# Reading an Interface One Replacement at a Time: An Antibody Fv Against a Phage Head-Tail Adaptor

The target is a bacteriophage head-tail adaptor protein from Eubacteriales, possibly one domain of it.

Target sequence: MDRSEIAVLIGKTYKEDAIGQRIASETKREVFCSIGSISGSEKLEAGRNGITAEYKLSMFQPDYQGEEIVEIAGRRYAVYRTYQARNDTMELYLEVKAGA

Starting Fv (VH and VL), numbered sequentially along each chain: VH: DVQLQESGPSLVKPSQTLSLTCSVTGDSITSRIWSWIRKFPGNRLEYMGYVDTRGSAYYNPSLKSRISITRDTSKNQYYLDLNSVTTEDTATYYCANLLGYYWGQGTLVTVSA VL: DIVLTQSPATLSVTPGNSVSLSCRASQSVDIYLHWYQQKSHESPRLLIKFATQRLSGIPSRFSGSGSGTDFTLSINSVETEDFGMYFCQQLSSRPFTFGGGTKLEIK

This is the structural model for those sequences.
Amino acid sequence: MDRSEIAVLIGKTYKEDAIGQRIASETKREVFCSIGSISGSEKLEAGRNGITAEYKLSMFQPDYQGEEIVEIAGRRYAVYRTYQARNDTMELYLEVKAGA
Amino acid sequence: DVQLQESGPSLVKPSQTLSLTCSVTGDSITSRIWSWIRKFPGNRLEYMGYVDTRGSAYYNPSLKSRISITRDTSKNQYYLDLNSVTTEDTATYYCANLLGYYWGQGTLVTVSA
Amino acid sequence: DIVLTQSPATLSVTPGNSVSLSCRASQSVDIYLHWYQQKSHESPRLLIKFATQRLSGIPSRFSGSGSGTDFTLSINSVETEDFGMYFCQQLSSRPFTFGGGTKLEIK
């Protein structure tokens, strides 16, 4: 697999402030990946569930930590499903995130 | 916030190994892809290579037999080793993340007898 | 390697006037092109990412356009603080090469 494209996986971490409150902040992890089009059947299936499928992202499966937001070329997408494929590949199926 | 700082010698003799350190603060070194870039006299920039989040490296083919990029996650640092230098390796060396958001201040390394 | 050709090499301008800087790629880089400013004795500063996306904190007089092989950085109403070197970088194919730069100087 050619993983020559770059994506940013967006996660969350929690820290305590000076008064002990838990405050969420974003974590950003850069990964190499392959970006592909969504198949027609996948678009139809996602559309039945109200999802506008945009991209399929393929990455090295051990690098994925369950992040739900992915940034590609400066734009944010939500992960609406994942699939662990052969050859240590994780596929992330991405929709356009409202308000991103 | 994320900050990068290059360190190492400013003068290296021909045929020796140029070794530089980039110290990273404000983020874990395992969360980004980290590059080495150099600027020659005359304002030409050269992309030298990177180390990725798994510790695997890529090297510009023009430097492949001479370059090594490694990291130490416990020190939150990554390194450049450039073997068998000549005066043509005189340049300002920068560390940066691959996407170019964060750069060190740069360190001038002169290769001279 | 993908070659990025920047033109002109030197651009002399009176503050207040507008300029355009060109970056041309030897093959398509799609939108994977960044623009940097570098002033004397400073490190590069990323101005525009992915051809058109201005970074937070960069003045709105800077804008980027283009895709594929032809890219333009526009500076509307140049200010004295804008003088220095400008570089493009492609992030489409390894090695992630830079252009030769355009020097923006006071006329």

Every structure and every outcome below comes from computation; nothing here has been measured at the bench.

## VH Thr53 to Ser

The starting Fv is the first reference. VH Thr53 sits in CDR-H2, where it makes only slight contact with target Glu30 and Asp63. The replacement removes one methyl group and keeps the hydroxyl.

This design comes out ahead in the prediction, so Ser53 is carried forward in the new reference. The modelled contacts hardly change: Ser53 still only grazes Glu30 and Asp63. They do not explain the gain, though a smaller side chain may simply fit this spot more easily.

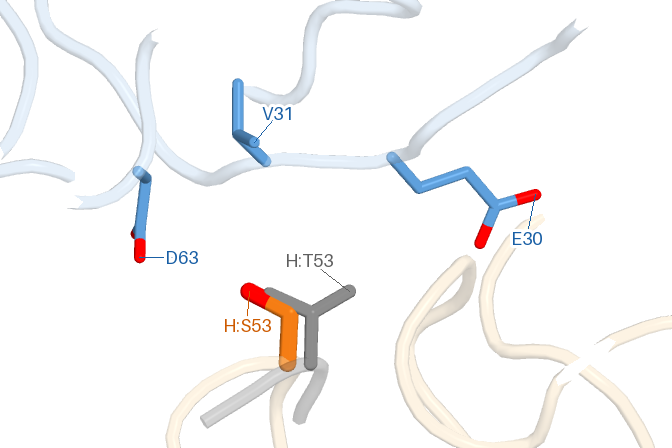
VH Thr53 to Ser, with the old side chain in gray, the new one in orange and target residues Glu30, Val31 and Asp63 in blue. Throughout, dashed lines are the polar contacts of just the one model drawn; a bond that most other predictions lack is treated as absent in the text.

## VH Ser31 to Phe with VL Phe96 to Tyr

VH Ser31, in CDR-H1, forms a backbone-to-backbone hydrogen bond with target Glu30. VL Phe96, in CDR-L3, has no steady target contact in this reference. One replacement swaps a small polar side chain for a large aromatic one; the other adds a hydroxyl to an aromatic ring.

The design falls far behind in the prediction, and the reference stands. The model finds no placement of this Fv that it trusts, so there are no new contacts to interpret. With two replacements made together, the fault cannot be assigned to either.

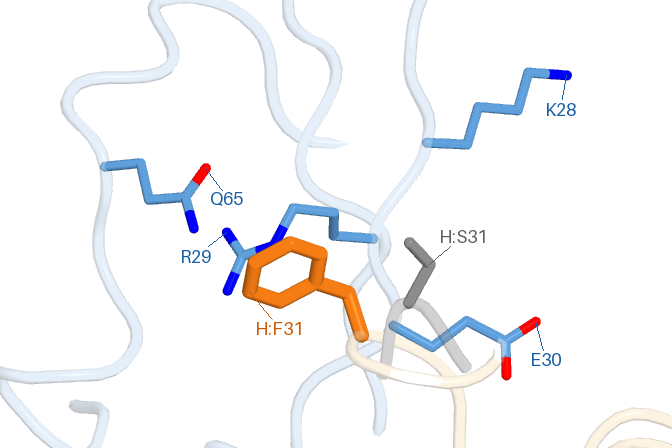
VH Ser31 to Phe, laid onto the earlier design's pose, near target residues Lys28, Arg29, Glu30 and Gln65.

## VH Arg54 to Lys with VL Ile31 to Phe

VH Arg54, in CDR-H2, lies against target Phe60 and Asp63. VL Ile31, in CDR-L1, lightly touches target Ala73 and Arg75. The first replacement keeps the positive charge but changes the shape of the group carrying it; the second brings in an aromatic ring.

Far behind again: the prediction gives this pair no trustworthy placement, and the reference is unchanged. Lysine cannot copy arginine's broad, flat charged group, which may matter beside Phe60, but the phenylalanine could equally be responsible.

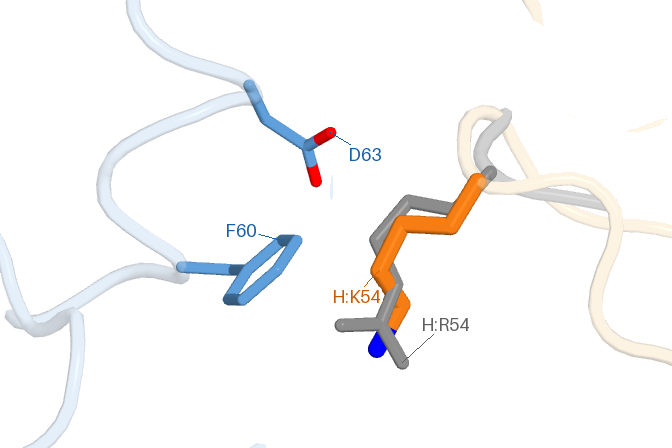
VH Arg54 to Lys, with target residues Phe60 and Asp63.

## VL Asp30 to Asn

VL Asp30 belongs to CDR-L1 and has no steady contact with the target. The replacement keeps the side chain's size while removing its negative charge.

In the prediction this design comes out behind, and Asp30 stays. Asn30 has no steady contact either. Elsewhere, VL Arg94 gains a salt bridge with target Asp2, which would normally look helpful. The contacts therefore leave the result unexplained.

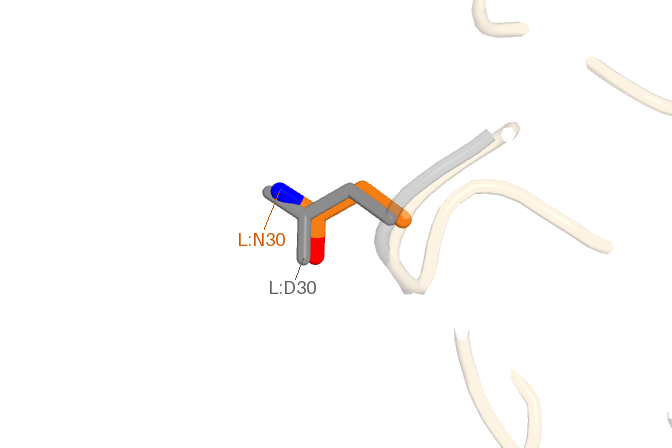
VL Asp30 to Asn, where no target residue is close enough to be drawn.

## VH Ser31 to Phe with VH Leu98 to Val

Phe31 returns with a different partner. In the reference, VH Ser31 has its backbone-to-backbone hydrogen bond with target Glu30, and VH Leu98, in CDR-H3, lies against target Ile6 and Phe32. Valine is slightly smaller than leucine but still nonpolar.

The prediction puts this design ahead, and both replacements join the reference. Phe31 keeps the backbone hydrogen bond and now rests against target Arg29. Val98 keeps Ile6 but loses Phe32. The larger surface of Phe31 may outweigh that loss, although the pair is not separated here.

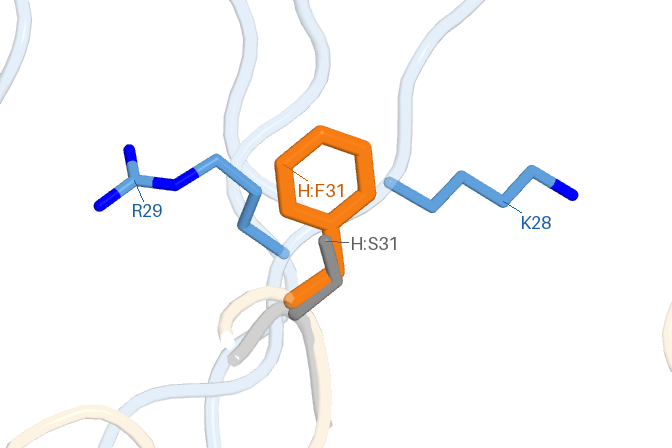
VH Ser31 to Phe, with target residues Lys28 and Arg29.

## VL Gln53 to Trp

VL Gln53, in CDR-L2, uses its side chain to hydrogen-bond to the backbone of target Ala73. The replacement exchanges a flexible amide for a bulky aromatic group.

This single replacement leaves the design far behind in the prediction, so Gln53 remains. Trp53 leans on target Arg75 instead, and the hydrogen bond to Ala73 is gone. VH Arg54 gains a salt bridge with target Asp63, but that does not rescue the design. Losing the amide's polar contact is a plausible cause.

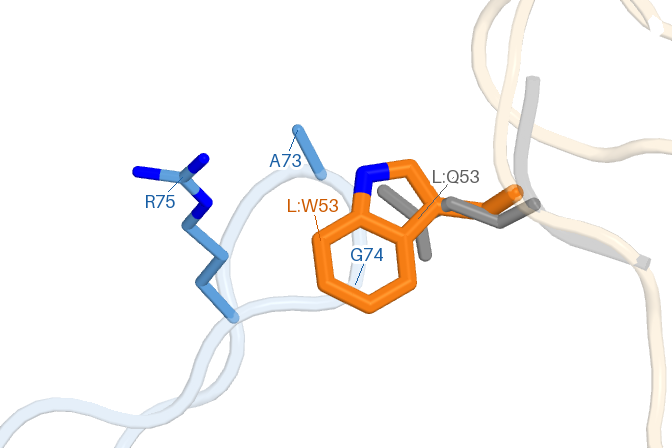
VL Gln53 to Trp, with target residues Ala73, Gly74 and Arg75.

## VH Ile33 to Val with VL Phe50 to Leu

VH Ile33, in CDR-H1, hydrogen-bonds to target Glu30 through its backbone, while its side chain sits against Glu30, Val31 and Phe32. VL Phe50, in CDR-L2, covers target Ala73 and Gly74. Both replacements stay nonpolar, but each gives up some bulk, and the second also gives up an aromatic ring.

The result is far behind, with no placement the model trusts, and the reference keeps both original residues. Reduced nonpolar contact is a reasonable suspicion, but the two positions cannot be told apart.

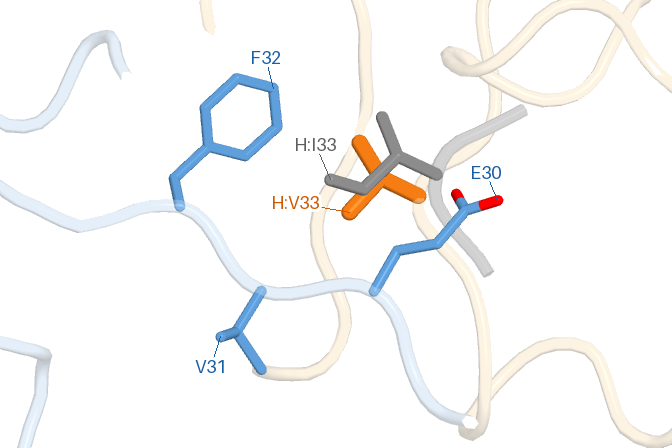
VH Ile33 to Val, with target residues Glu30, Val31 and Phe32.

## VH Ser53 to Trp

The serine accepted earlier in CDR-H2 makes slight contact with target Glu30, Val31 and Asp63. Here it gives way to the largest natural side chain.

Predicted binding drops far behind the reference, which keeps Ser53. Trp53 does gain contacts of its own: it lies against target Pro62 and Asp63 and hydrogen-bonds to Asp63. Meanwhile VH Asp52 loses its contact with Phe32, and VH Arg54 loses its contact with Asp63. The bulk of tryptophan probably disturbs these neighbors.

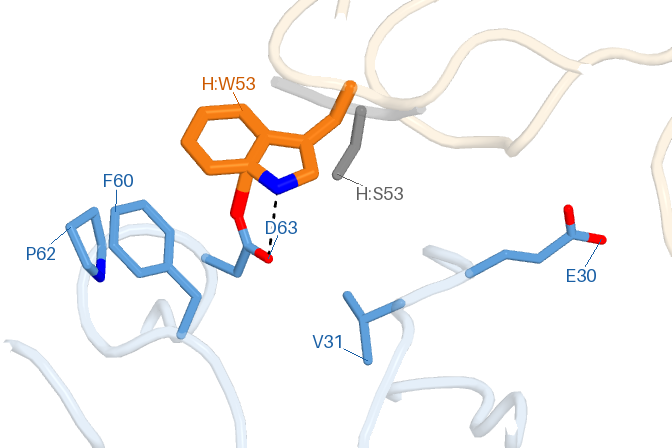
VH Ser53 to Trp, with target residues Glu30, Val31, Phe60, Pro62 and Asp63.

## VH Tyr50 to Leu with VL Tyr32 to Lys

VH Tyr50, in CDR-H2, rests against target Phe32. VL Tyr32, in CDR-L1, hydrogen-bonds to target Glu5. One replacement trades an aromatic side chain for a smaller, wholly nonpolar one; the other introduces a positive charge.

This pair comes out ahead in the prediction, and both replacements are carried forward. Leu50 keeps the contact with Phe32, Lys32 forms a salt bridge with Glu5, and VL Phe96 now sits against target Ile6. Opposite charges at Lys32 and Glu5 offer a sensible explanation, but Leu50 may contribute too.

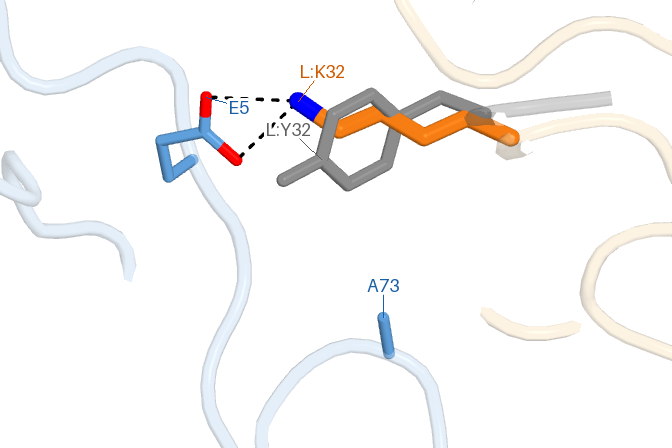
VL Tyr32 to Lys, with target residues Glu5 and Ala73.

## VH Arg54 to Lys with VL Ile31 to Phe, on the New Reference

This pair is tested again on a changed background. VH Arg54 still lies against target Phe60 and Asp63; VL Ile31 lightly touches Ala73.

This time the design is level with the reference in the prediction, which is not enough to replace it. Lys54 keeps Phe60 but not Asp63, and Phe31 in VL has no steady contact. VH Ser53 gains a hydrogen bond to Asp63, while VL Lys49, a framework residue, loses its salt bridge with target Glu71. These gains and losses may roughly cancel.

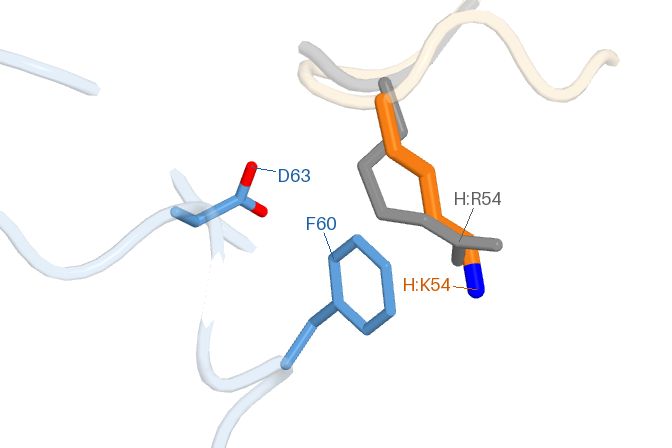
VH Arg54 to Lys on the later reference, with target residues Phe60 and Asp63.

## VH Ser53 to Phe

VH Ser53 still has only slight contact with target Glu30, Val31 and Asp63. Phenylalanine is smaller than tryptophan but much larger than serine.

The design comes out behind in the prediction, so serine stays. Phe53 presses against Val31 and Asp63, and VH Arg54 gains a salt bridge with Asp63. More contact does not bring a better result here; a large nonpolar ring beside the charged Asp63 may be a poor match.

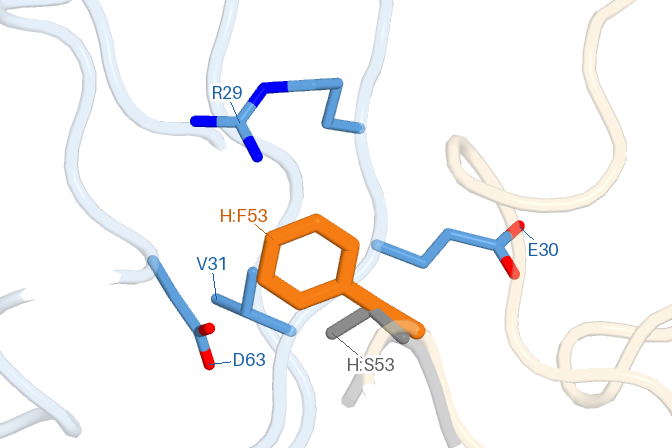
VH Ser53 to Phe, with target residues Arg29, Glu30, Val31 and Asp63.

## VL Phe96 to Tyr

VL Phe96, in CDR-L3, now lies against target Ile6. This replacement, seen earlier in a pair, is made alone and adds just a hydroxyl.

The prediction shows no real difference, and the reference keeps Phe96. Tyr96 preserves the contact with Ile6, as expected when the aromatic ring is retained.

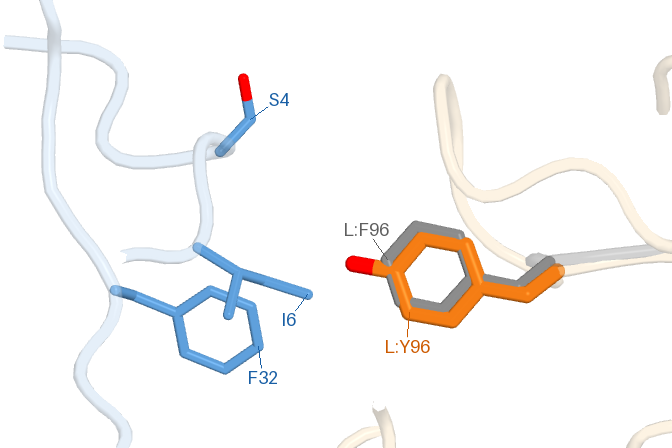
VL Phe96 to Tyr, with target residues Ser4, Ile6 and Phe32.

## VL Phe50 to Ile with VL Leu91 to Tyr

VL Phe50 covers target Ala73 and Gly74 from CDR-L2. VL Leu91, in CDR-L3, just reaches Ile6. The replacements remove one aromatic ring and add another elsewhere.

Far behind in the prediction, this design leaves the reference untouched. Ile50 keeps Ala73 but loses Gly74; Tyr91 makes only slight contact with Ser4 and Ile6. VH Ser53 gains a hydrogen bond to Asp63, without rescuing the design. The lost aromatic surface at position 50 may matter, but Tyr91 is not ruled out.

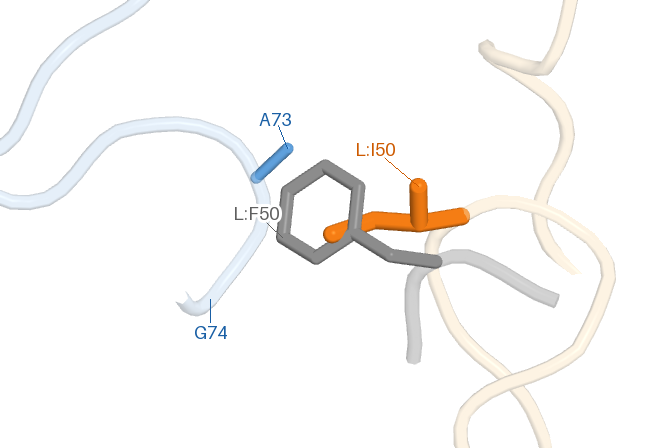
VL Phe50 to Ile, with target residues Ala73 and Gly74.

## VH Leu50 to Asn with VH Asn97 to Arg

VH Leu50 rests against target Phe32, and VH Asn97, in CDR-H3, hydrogen-bonds to target Glu30. The first replacement makes a nonpolar side chain polar; the second adds a positive charge facing an acid.

The design comes out behind in the prediction, and neither replacement is kept. Asn50 still touches Phe32, and Arg97 forms a salt bridge with Glu30. However, VH Arg32 loses its own salt bridge with Glu30, VL Lys49 loses the one with Glu71, and VL Phe50 loses Gly74. Some new contacts appear: Arg32 hydrogen-bonds to the backbone of Lys28, Ser53 to that of Glu30, and VH Ile33 reaches Ile6. Two arginines competing for one acid may help explain the result.

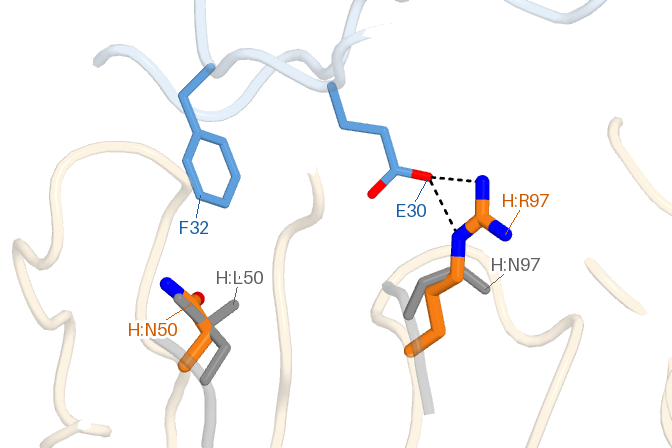
VH Leu50 to Asn and VH Asn97 to Arg, with target residues Glu30 and Phe32.

## VH Asp52 to Leu with VL Phe50 to Ile

VH Asp52, in CDR-H2, lies against target Phe32; VL Phe50 again covers Ala73 and Gly74. The first replacement exchanges a charged side chain for a nonpolar one.

The prediction places this design far behind, and the reference holds. Leu52 keeps Phe32, while Ile50 again keeps only Ala73. New salt bridges join VH Arg54 to Asp63 and VL Arg94 to Asp2, and VL Phe96 reaches Phe32, yet none of this compensates. Loss of the aromatic ring at VL 50 is again a candidate cause, not an isolated one.

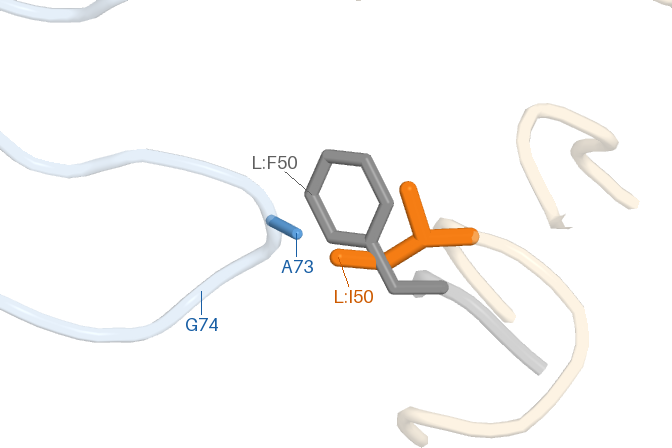
VL Phe50 to Ile, with target residues Ala73 and Gly74.

## The Overall Best Design

The best design carries VH Phe31, Leu50, Ser53 and Val98, plus VL Lys32. It comes out far ahead of the starting Fv in the prediction, with a confidently modelled interface.

Final Fv (VH and VL): VH: DVQLQESGPSLVKPSQTLSLTCSVTGDSITFRIWSWIRKFPGNRLEYMGLVDSRGSAYYNPSLKSRISITRDTSKNQYYLDLNSVTTEDTATYYCANVLGYYWGQGTLVTVSA VL: DIVLTQSPATLSVTPGNSVSLSCRASQSVDIKLHWYQQKSHESPRLLIKFATQRLSGIPSRFSGSGSGTDFTLSINSVETEDFGMYFCQQLSSRPFTFGGGTKLEIK

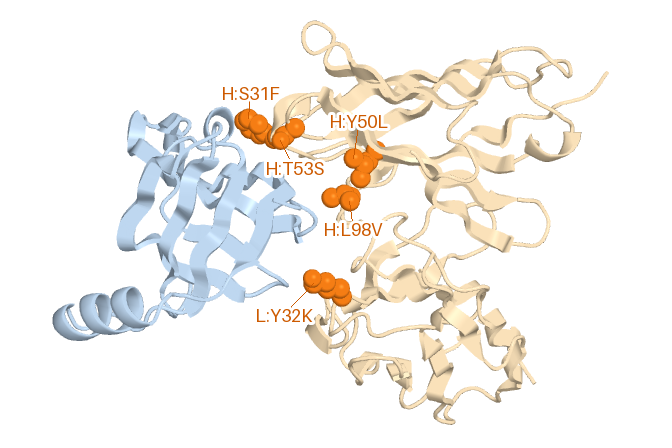
The whole final complex, with the target in pale blue, the binder in pale orange and the side chains that differ from the start as orange spheres.

## What This Target Wants From a Binder

The predictions favor a heavy chain built around target Glu30 and Phe32. VH Arg32 and Asn97 meet Glu30 with charge and polarity, and Ile33 adds a backbone hydrogen bond and nonpolar contact. Leucine suits VH 50, against Phe32. At VH 31, phenylalanine can add contact with Arg29, though its success varied with its partner. In CDR-H3, Val98 and Leu99 supply nonpolar contact with Ile6.

VH 53 gives the clearest lesson, since every replacement there was made alone: keep it small. Serine is favored over threonine, phenylalanine and tryptophan. Arginine at VH 54 is the safer choice; lysine was level at best.

On the light chain, the predictions favor Lys32 facing Glu5, Gln53 reaching the backbone of Ala73, and Asp30 left as it is. Phe50 looks valuable against Ala73 and Gly74: each design with leucine or isoleucine there fell far behind, though always alongside another replacement. At VL 96, either phenylalanine or tyrosine serves in the final background.

Avoid bulk at VH 53 and the loss of the amide at VL 53. Be wary, too, of judging a design by one new salt bridge: Arg54 gained one with Asp63 in several designs that still came out behind.